# Substitutions in an antibody Fv against a halobacterial output domain

The target is a halobacterial output domain-containing protein from Halobacteria.

Target sequence: MTQTLEADSDGVCERIVMAVATLENTEPVELPPLFEAVDPDALTAAFETTESGAERTGRIAFPYAGYDVTVEFGDEPVVTVE

Starting Fv, with heavy chain (HC) and light chain (LC) each numbered sequentially: VH: QVQLQESGPGLVKPSETLSLTCTVSGFSISDYMLHWVRQAPGKGLEWLGVIFNEDLTLYNTPFTSRLTISVDTSKNQFSLKLSSVTAADTAVYYCARIDGYPFAHWGQGTLVTVSS VL: EIVLTQSPDFQSVTPKEKVTITCRASQSFSKLLHWYQQKPDQSPKLLIKHASESVSGIPSRFSGSGSGTDFTLTINSLEAEDAATYYCQQGNENPITFGQGTKLEIK

Co-folded model of the target and the binder:
């Protein structure tokens, strides 16, 4: 099963953990810490605008808790957990 | 004091939508994964789906086209809607909450009969 | 999908006997196997979590064991109130599945 969710800088890390918890059918506290899989500050920074006010674009992918997590940022930011 | 209670109509006509509400107390529905499980008369337990954090949902494969689970955080309630029901949907419907991994908290169950 | 097969489907038992109920999984998994008791017209009640861990408020005569594909619920000295249907449940992968149930009756 796959979870796909909208993302923003304020909640992306928490939303990733919650999406994995939903797929695992367990409380978030039972999961390994996200920082062991990815730098949380890098995820947050991906949603910051450039100095000219433009959105950053790109993709960050990493394994977490046995799932493949992909964060796409830019025009329509999305997180996919599969 | 964790408590869950199902409510809704006990009789639904074929082809209509079955709609149930689970009212919870002792916890906030936003903080926990909340499940629906059903049991046809004389049969075993069947997992229907889960909702977490208001909009993270998973539905068991047979129900993906007919099932919607949603929340009303202001009422501390979550709901099940199952469209296009048939006699095969006659069951006792339970809401449940996990603790860690197992279903530690169950509602009392409500029987829904699908009949003309 | 993980299929859970319980044995026996039904057993008539005498009070104070030791009863064992087995749950066999179609795929090996660690210990995300839970046991529930359901009495007539009641909701399921959690008995054992994670194959073998006790649950608060559950009498110590209930115990669980197993791993991989073979799991067992044991009632060490059956009491009359233990007449019920028992289900195993896996939480290892979606969809969540239950065994077909084992009904215990008192002779």
């Amino acid at each position: 099963m796959t979870q796909t969710l909208e993302a923003d800088s304020d909640g992306v890390c928490e939303r990733i953990v919650m999406a994995v918890a939903t797929l695992e059918n367990t409380e978030p506290v039972e999961l390994p810490p996200l920082f062991e899989a990815v730098d949380p500050d890098a995820l947050t920074a991906a949603f910051e605008t450039t100095e000219s006010g433009a959105e950053r674009t790109g993709r960050i992918a990493f394994p977490y808790a046995g799932y493949d997590v992909t964060v796409e940022f830019g025009d329509e930011p999305v997180v996919t957990v599969e | 004091q964790v408590q869950l209670q199902e409510s809704g109509p006990g009789l639904v006509k074929p082809s209509e939508t079955l709609s149930l509400t689970c009212t919870v107390s002792g916890f906030s529905i936003s903080d926990y994964m909340l499940h629906w499980v059903r049991q046809a008369p004389g049969k075993g337990l069947e997992w229907l789906g889960v909702i977490f954090n208001e909009d993270l949902t998973l539905y068991n494969t047979p129900f993906t086209s007919r099932l919607t689970i949603s929340v009303d955080t202001s009422k501390n309630q979550f709901s099940l809607k199952l469209s296009s029901v048939t006699a095969a949907d006659t069951a006792v419907y339970y809401c449940a909450r996990i603790d860690g991994y197992p279903f530690a908290h169950w509602g009392q169950g409500t029987l829904v009969t699908v009949s003309s | 999908e993980i299929v859970l097969t319980q044995s026996p489907d039904f057993q008539s038992v005498t009070p104070k006997e030791k009863v064992t109920i087995t749950c066999r999984a179609s795929q090996s998994f660690s210990k995300l196997l839970h046991w529930y008791q359901q009495k007539p017209d009641q909701s399921p009640k959690l008995l054992i979590k994670h194959a073998s861990e006790s649950v608060s408020g559950i009498p110590s005569r209930f115990s669980g064991s197993g791993s991989g594909t073979d799991f067992t619920l044991t009632i060490n000295s059956l009491e009359a109130e233990d007449a019920a249907t028992y289900y195993c449940q896996q939480g290892n992968e979606n969809p969540i599945t239950f065994g077909q149930g084992t009904k215990l009756e008192i002779k």

All structures and binding outcomes here are computational predictions, and none has been measured.

## 1. HC His35 to Leu

His35, in CDR-H1, only grazes target Asn25. Replacing it with Leu is computed to be strongly unfavorable, so the starting design remains the baseline. The candidate has no reliable pose. So faint a contact does not explain this, though His35 may help support the neighboring loops.

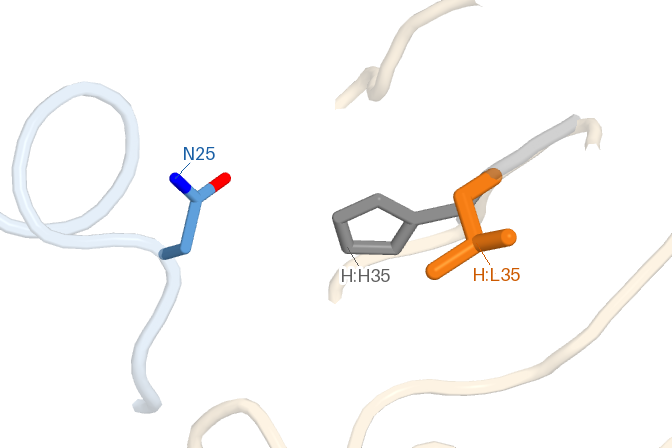
HC His35 to Leu near target Asn25, overlaid on the earlier pose, with the old side chain gray, the new one orange and target residues blue. In every panel, a dashed line is a polar contact in that particular model; a bond that most other predictions lack is treated as absent in the text.

## 2. LC Asn94 to Pro

In CDR-L3, Asn94 rests against target Met1 and hydrogen-bonds to target Asn25 and the backbone of target Leu23. Pro is computed to be highly unfavorable and is dropped. No trustworthy pose emerges, plausibly because proline cannot donate hydrogen bonds and also constrains the loop.

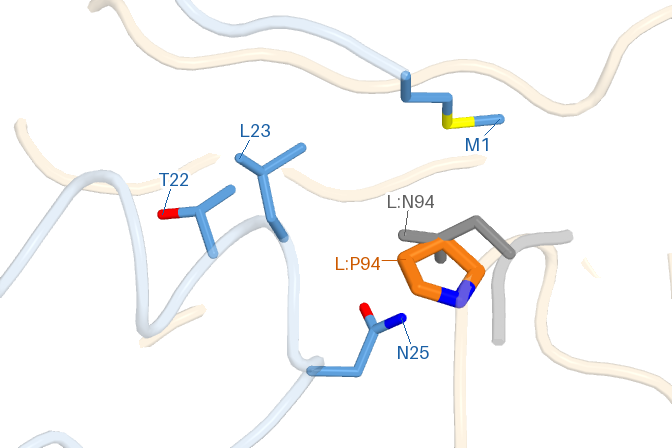
LC Asn94 to Pro, overlaid on the earlier pose, with target Met1, Thr22, Leu23 and Asn25.

## 3. HC Tyr101 to Arg

Tyr101, in CDR-H3, lies against target Thr26 and Glu30. This substitution is computed to be favorable, and Arg101 enters the baseline. Arg keeps the Thr26 contact and trades Glu30 for target Glu24, forming a salt bridge to its side chain and a hydrogen bond to its backbone. A long, positive side chain probably suits this acidic stretch.

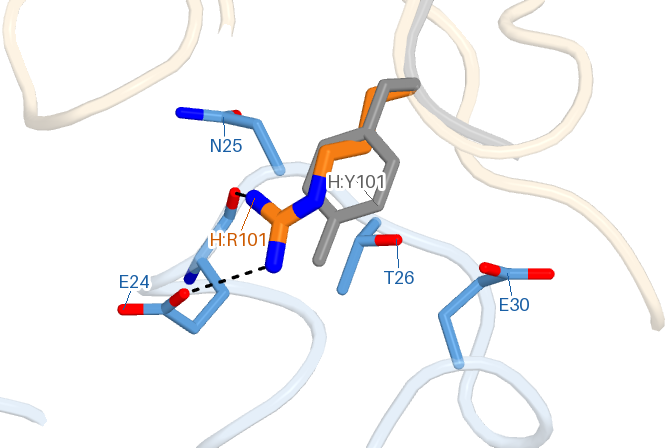
HC Tyr101 to Arg with target Glu24, Asn25, Thr26 and Glu30.

## 4. HC Asn53 to Gly

Asn53, in CDR-H2, contacts target Met18. The Gly candidate is computed to be favorable and becomes the baseline. Gly itself hardly reaches Met18, but HC Phe52 now meets target Ala21, HC Leu56 target Ala19, and HC Ile98 target Glu27, while HC Met33 leaves target Thr22 and Asn25. Glycine's small size and backbone freedom may let the loop settle more comfortably against the target helix.

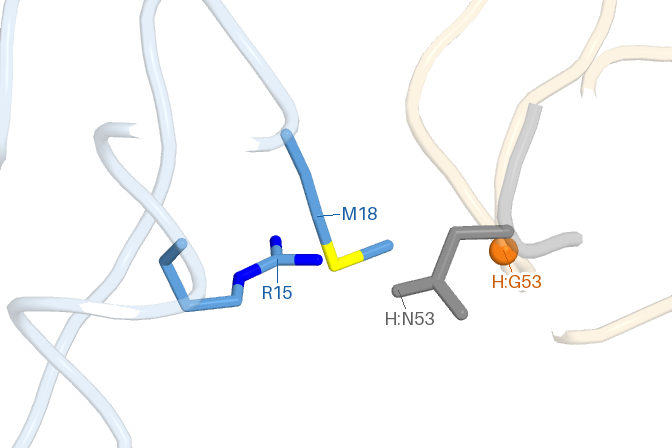
HC Asn53 to Gly beside target Arg15 and Met18.

## 5. HC Leu56 to Tyr

Leu56, in CDR-H2, sits on a hydrophobic patch formed by target Leu5, Met18 and Ala19. Tyr here is computed to be markedly unfavorable, and Leu stays. The ring keeps those contacts, adds target Thr22 and hydrogen-bonds to target Arg15, while HC Met33 regains target Thr22 and Asn25. These gains do not explain the result; the bulky ring may simply fit poorly.

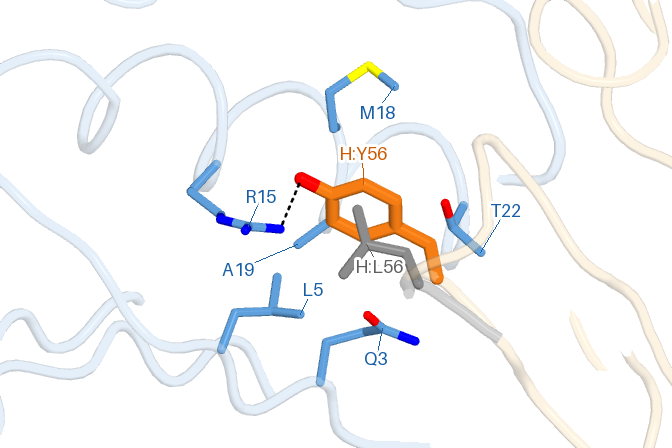
HC Leu56 to Tyr among target Leu5, Arg15, Met18, Ala19 and Thr22.

## 6. HC Leu56 to Ile

The same Leu, touching target Leu5, Met18 and Ala19, is exchanged for its isomer. The change is computed to be favorable, so Ile56 joins HC Gly53 and Arg101 in the baseline. Ile retains Leu5 and Met18 and swaps Ala19 for target Thr22, which HC Leu58 gives up. The patch seems to prefer a compact aliphatic side chain, with branching near the backbone improving the fit.

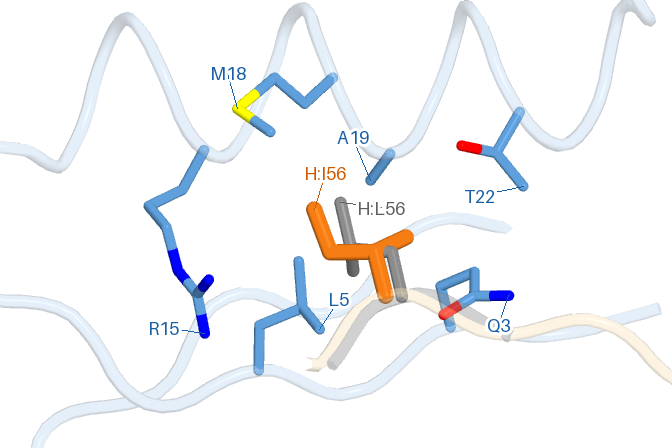
HC Leu56 to Ile among target Leu5, Met18, Ala19 and Thr22.

## 7. HC Asp99 to Ser

Asp99, in CDR-H3, places its negative charge near that of target Glu27. Substituting Ser is computed to be unfavorable, leaving the baseline as it is. Ser removes the apparent repulsion and hydrogen-bonds to target Asn25, so the contacts do not account for the outcome. Perhaps Asp helps hold CDR-H3 in shape.

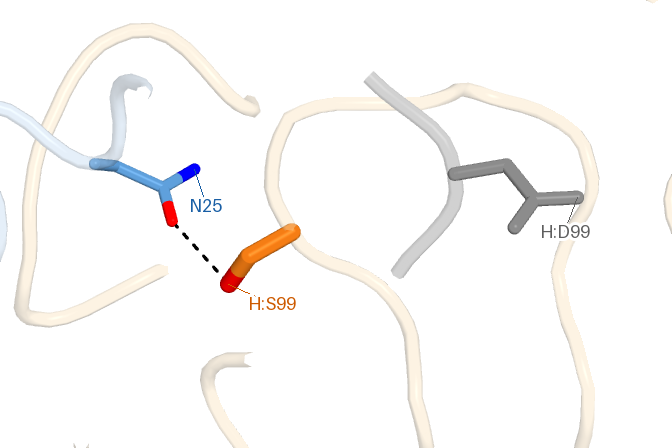
HC Asp99 to Ser near target Asn25, with the old binder overlaid on the new pose.

## 8. LC Asn94 to Val

This candidate replaces the amide that touches target Met1 and bonds to target Asn25 and the Leu23 backbone. It is computed to be strongly unfavorable and is set aside. Val touches Met1 and Leu23 but makes no hydrogen bonds, and the bond from the LC Gly91 backbone to target Asn25 also disappears. Nonpolar contact apparently cannot replace this polar network.

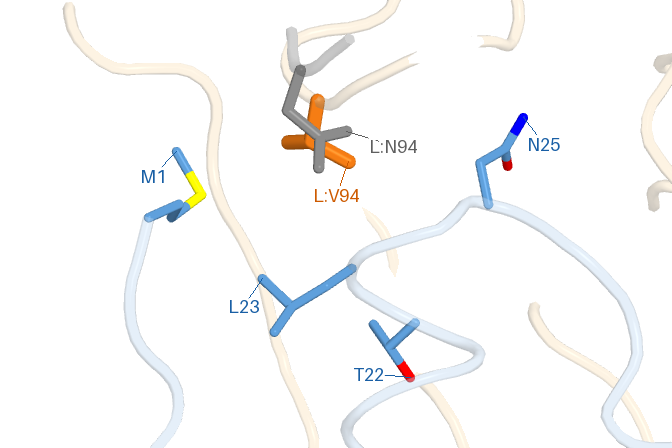
LC Asn94 to Val with target Met1, Thr22, Leu23 and Asn25.

## 9. HC Tyr32 to Trp

Tyr32, in CDR-H1, just brushes target Glu27. The larger ring is computed to be unfavorable, and Tyr is retained. Trp lies more fully against Glu27, but HC Ile98 loses its contact there and LC Gly91 loses its bond to target Asn25. The extra bulk may displace more useful interactions.

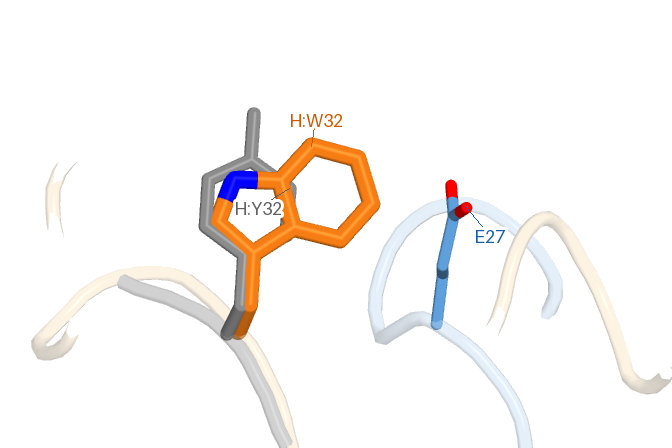
HC Tyr32 to Trp beside target Glu27.

## 10. LC Asn94 to Lys

Here a long, charged side chain replaces the Asn that engages target Met1, Leu23 and Asn25. The effect is computed to be very unfavorable, and the baseline keeps Asn. The complex cannot be modelled with confidence. Taken with Pro and Val, this suggests that the site needs both the size and the hydrogen-bonding pattern of a short amide.

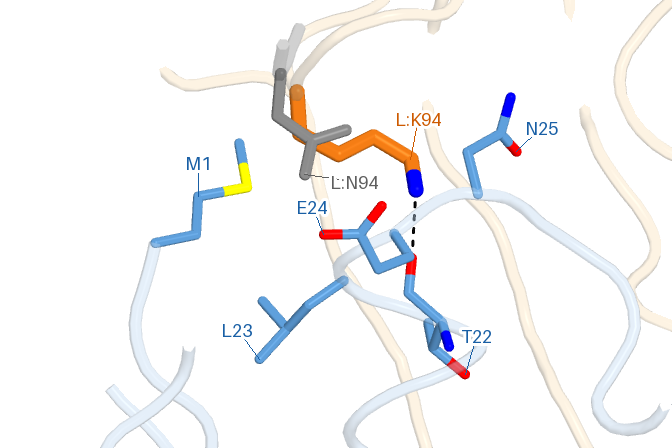
LC Asn94 to Lys with target Met1, Leu23, Glu24 and Asn25.

## 11. HC Leu58 to Asn

Leu58, in CDR-H2, nestles against target Met1 and Leu23. Asn is computed to be heavily unfavorable and is not carried forward. It keeps only Met1, while HC Ile98 parts from target Glu27 and LC Gly91 no longer bonds to target Asn25. Although similar in size to Leu, an amide is probably too polar for these hydrophobic partners.

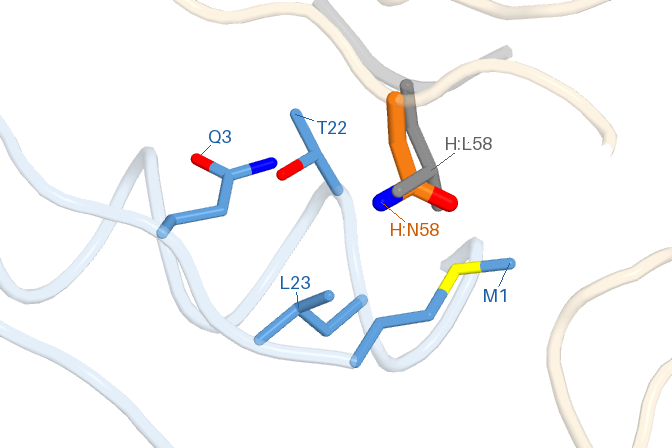
HC Leu58 to Asn with target Met1, Gln3, Thr22 and Leu23.

## 12. HC Arg101 to Tyr

Arg101 engages the side chain and backbone of target Glu24 and leans on target Thr26. Restoring the starting Tyr is computed to be strongly unfavorable, so Arg stays. Tyr contacts target Thr26 and Glu30 but abandons Glu24, and target Glu27 loses both its contact with HC Ile98 and its hydrogen bonding to the HC Gly100 backbone. The salt bridge may therefore help anchor the whole CDR-H3 loop.

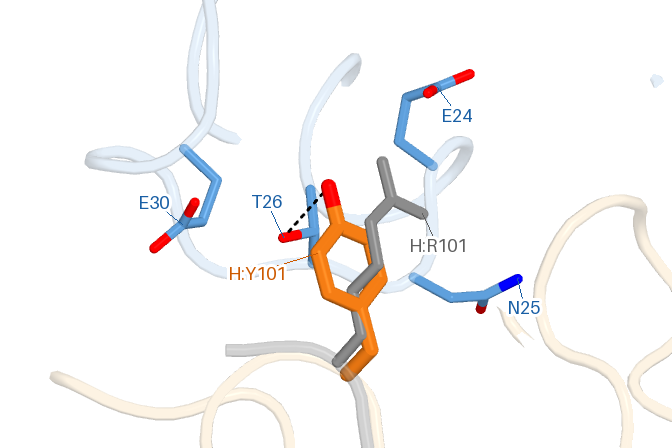
HC Arg101 to Tyr with target Glu24, Asn25, Thr26 and Glu30.

## 13. HC Tyr32 to Glu

An acid now replaces the ring that skims target Glu27. This candidate is computed to be highly unfavorable, and the baseline stands. Glu32 brings a negative charge close to Glu27, and the LC Gly91 bond to target Asn25 is lost. Repulsion plausibly explains why the penalty exceeds that of Trp.

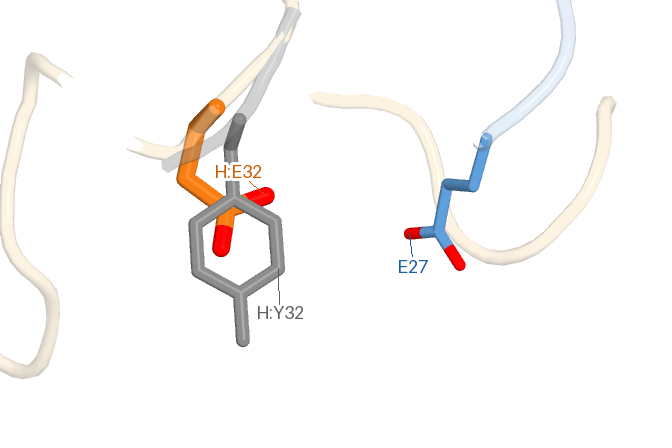
HC Tyr32 to Glu beside target Glu27.

## 14. HC Leu58 to Tyr

This substitution puts an aromatic ring where Leu meets target Met1 and Leu23. It is computed to be markedly unfavorable and is discarded. Tyr reaches both residues, but hydrogen bonds vanish between LC Asn94 and the target Leu23 backbone, and between LC Gly91 and target Asn25. The ring probably crowds the adjacent light-chain site.

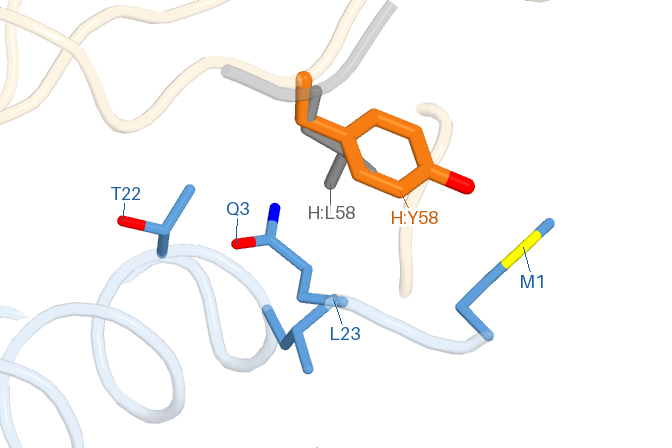
HC Leu58 to Tyr with target Met1, Gln3, Thr22 and Leu23.

## 15. HC Asp55 to Tyr

Asp55, in CDR-H2, forms a salt bridge with target Arg15. Exchanging it for Tyr is computed to be very unfavorable, so Asp remains. The ring lies against Arg15, and HC Ile56 picks up target Ala19, but these contacts seem a poor replacement for the charge pair.

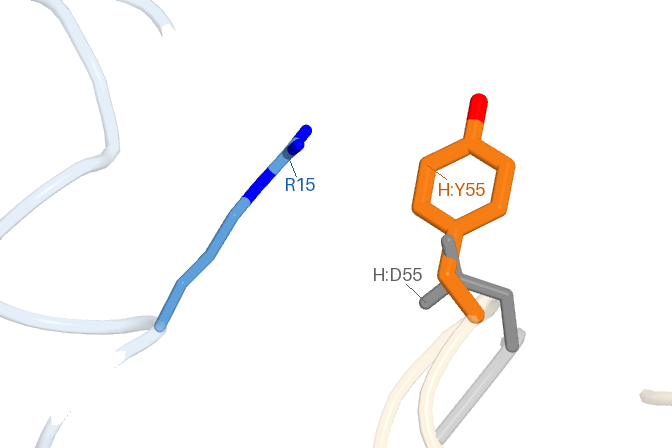
HC Asp55 to Tyr beside target Arg15.

## 16. HC Leu58 to His

An imidazole takes the place of the Leu touching target Met1 and Leu23. His is computed to be strongly unfavorable, and Leu is kept. Both contacts persist, yet LC Asn94 leaves target Met1 and LC Gly91 loses its bond to target Asn25. Asn, Tyr and His all disturb CDR-L3 contacts, suggesting that Leu's shape and nonpolar character help both chains seat together.

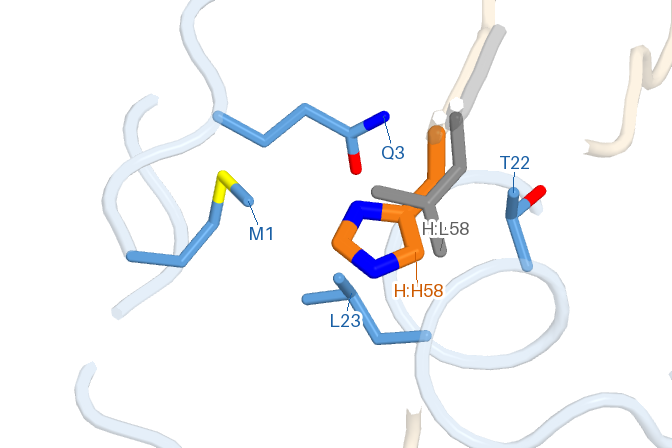
HC Leu58 to His with target Met1, Gln3, Thr22 and Leu23.

## The best design and what the target wants

The best design is candidate 6, carrying HC Asn53 to Gly, Leu56 to Ile and Tyr101 to Arg. It is computed to be far more favorable than the start, with moderate confidence in the modelled interface.

Final sequence: VH: QVQLQESGPGLVKPSETLSLTCTVSGFSISDYMLHWVRQAPGKGLEWLGVIFGEDITLYNTPFTSRLTISVDTSKNQFSLKLSSVTAADTAVYYCARIDGRPFAHWGQGTLVTVSS VL: EIVLTQSPDFQSVTPKEKVTITCRASQSFSKLLHWYQQKPDQSPKLLIKHASESVSGIPSRFSGSGSGTDFTLTINSLEAEDAATYYCQQGNENPITFGQGTKLEIK

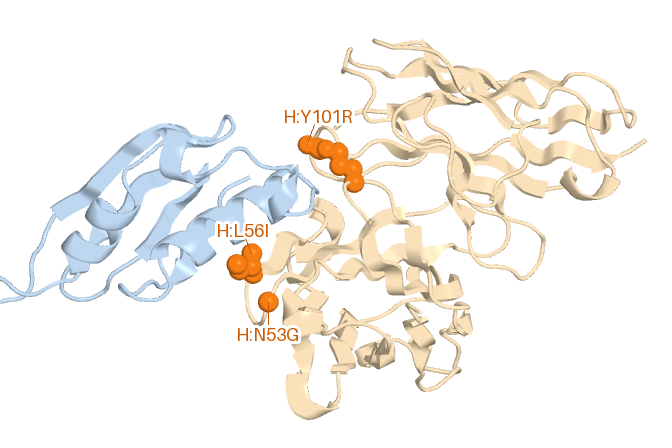
The final complex, with the target pale blue, the binder pale orange and the substitutions at HC 53, 56 and 101 as orange spheres.

The predictions favor complementary charges, with HC Asp55 facing target Arg15 and HC Arg101 facing target Glu24. Over the hydrophobic surface of target Met1, Leu5, Met18 and Leu23, they prefer aliphatic side chains, Ile at HC 56 and Leu at HC 58, with Gly nearby at HC 53. The target stretch from Leu23 to Glu27 is held by hydrogen bonds from the LC Asn94 amide and the backbones of LC Gly91 and HC Gly100.

They disfavor a bulky ring at HC 56, polar or aromatic residues at HC 58, an acid or larger ring at HC 32, and every replacement tried for LC Asn94. They also favor keeping HC His35 and Asp99, whose direct contacts look unpromising. Added contact alone is a poor guide to predicted binding here, especially when it costs a salt bridge or the hydrogen bonds around target Asn25.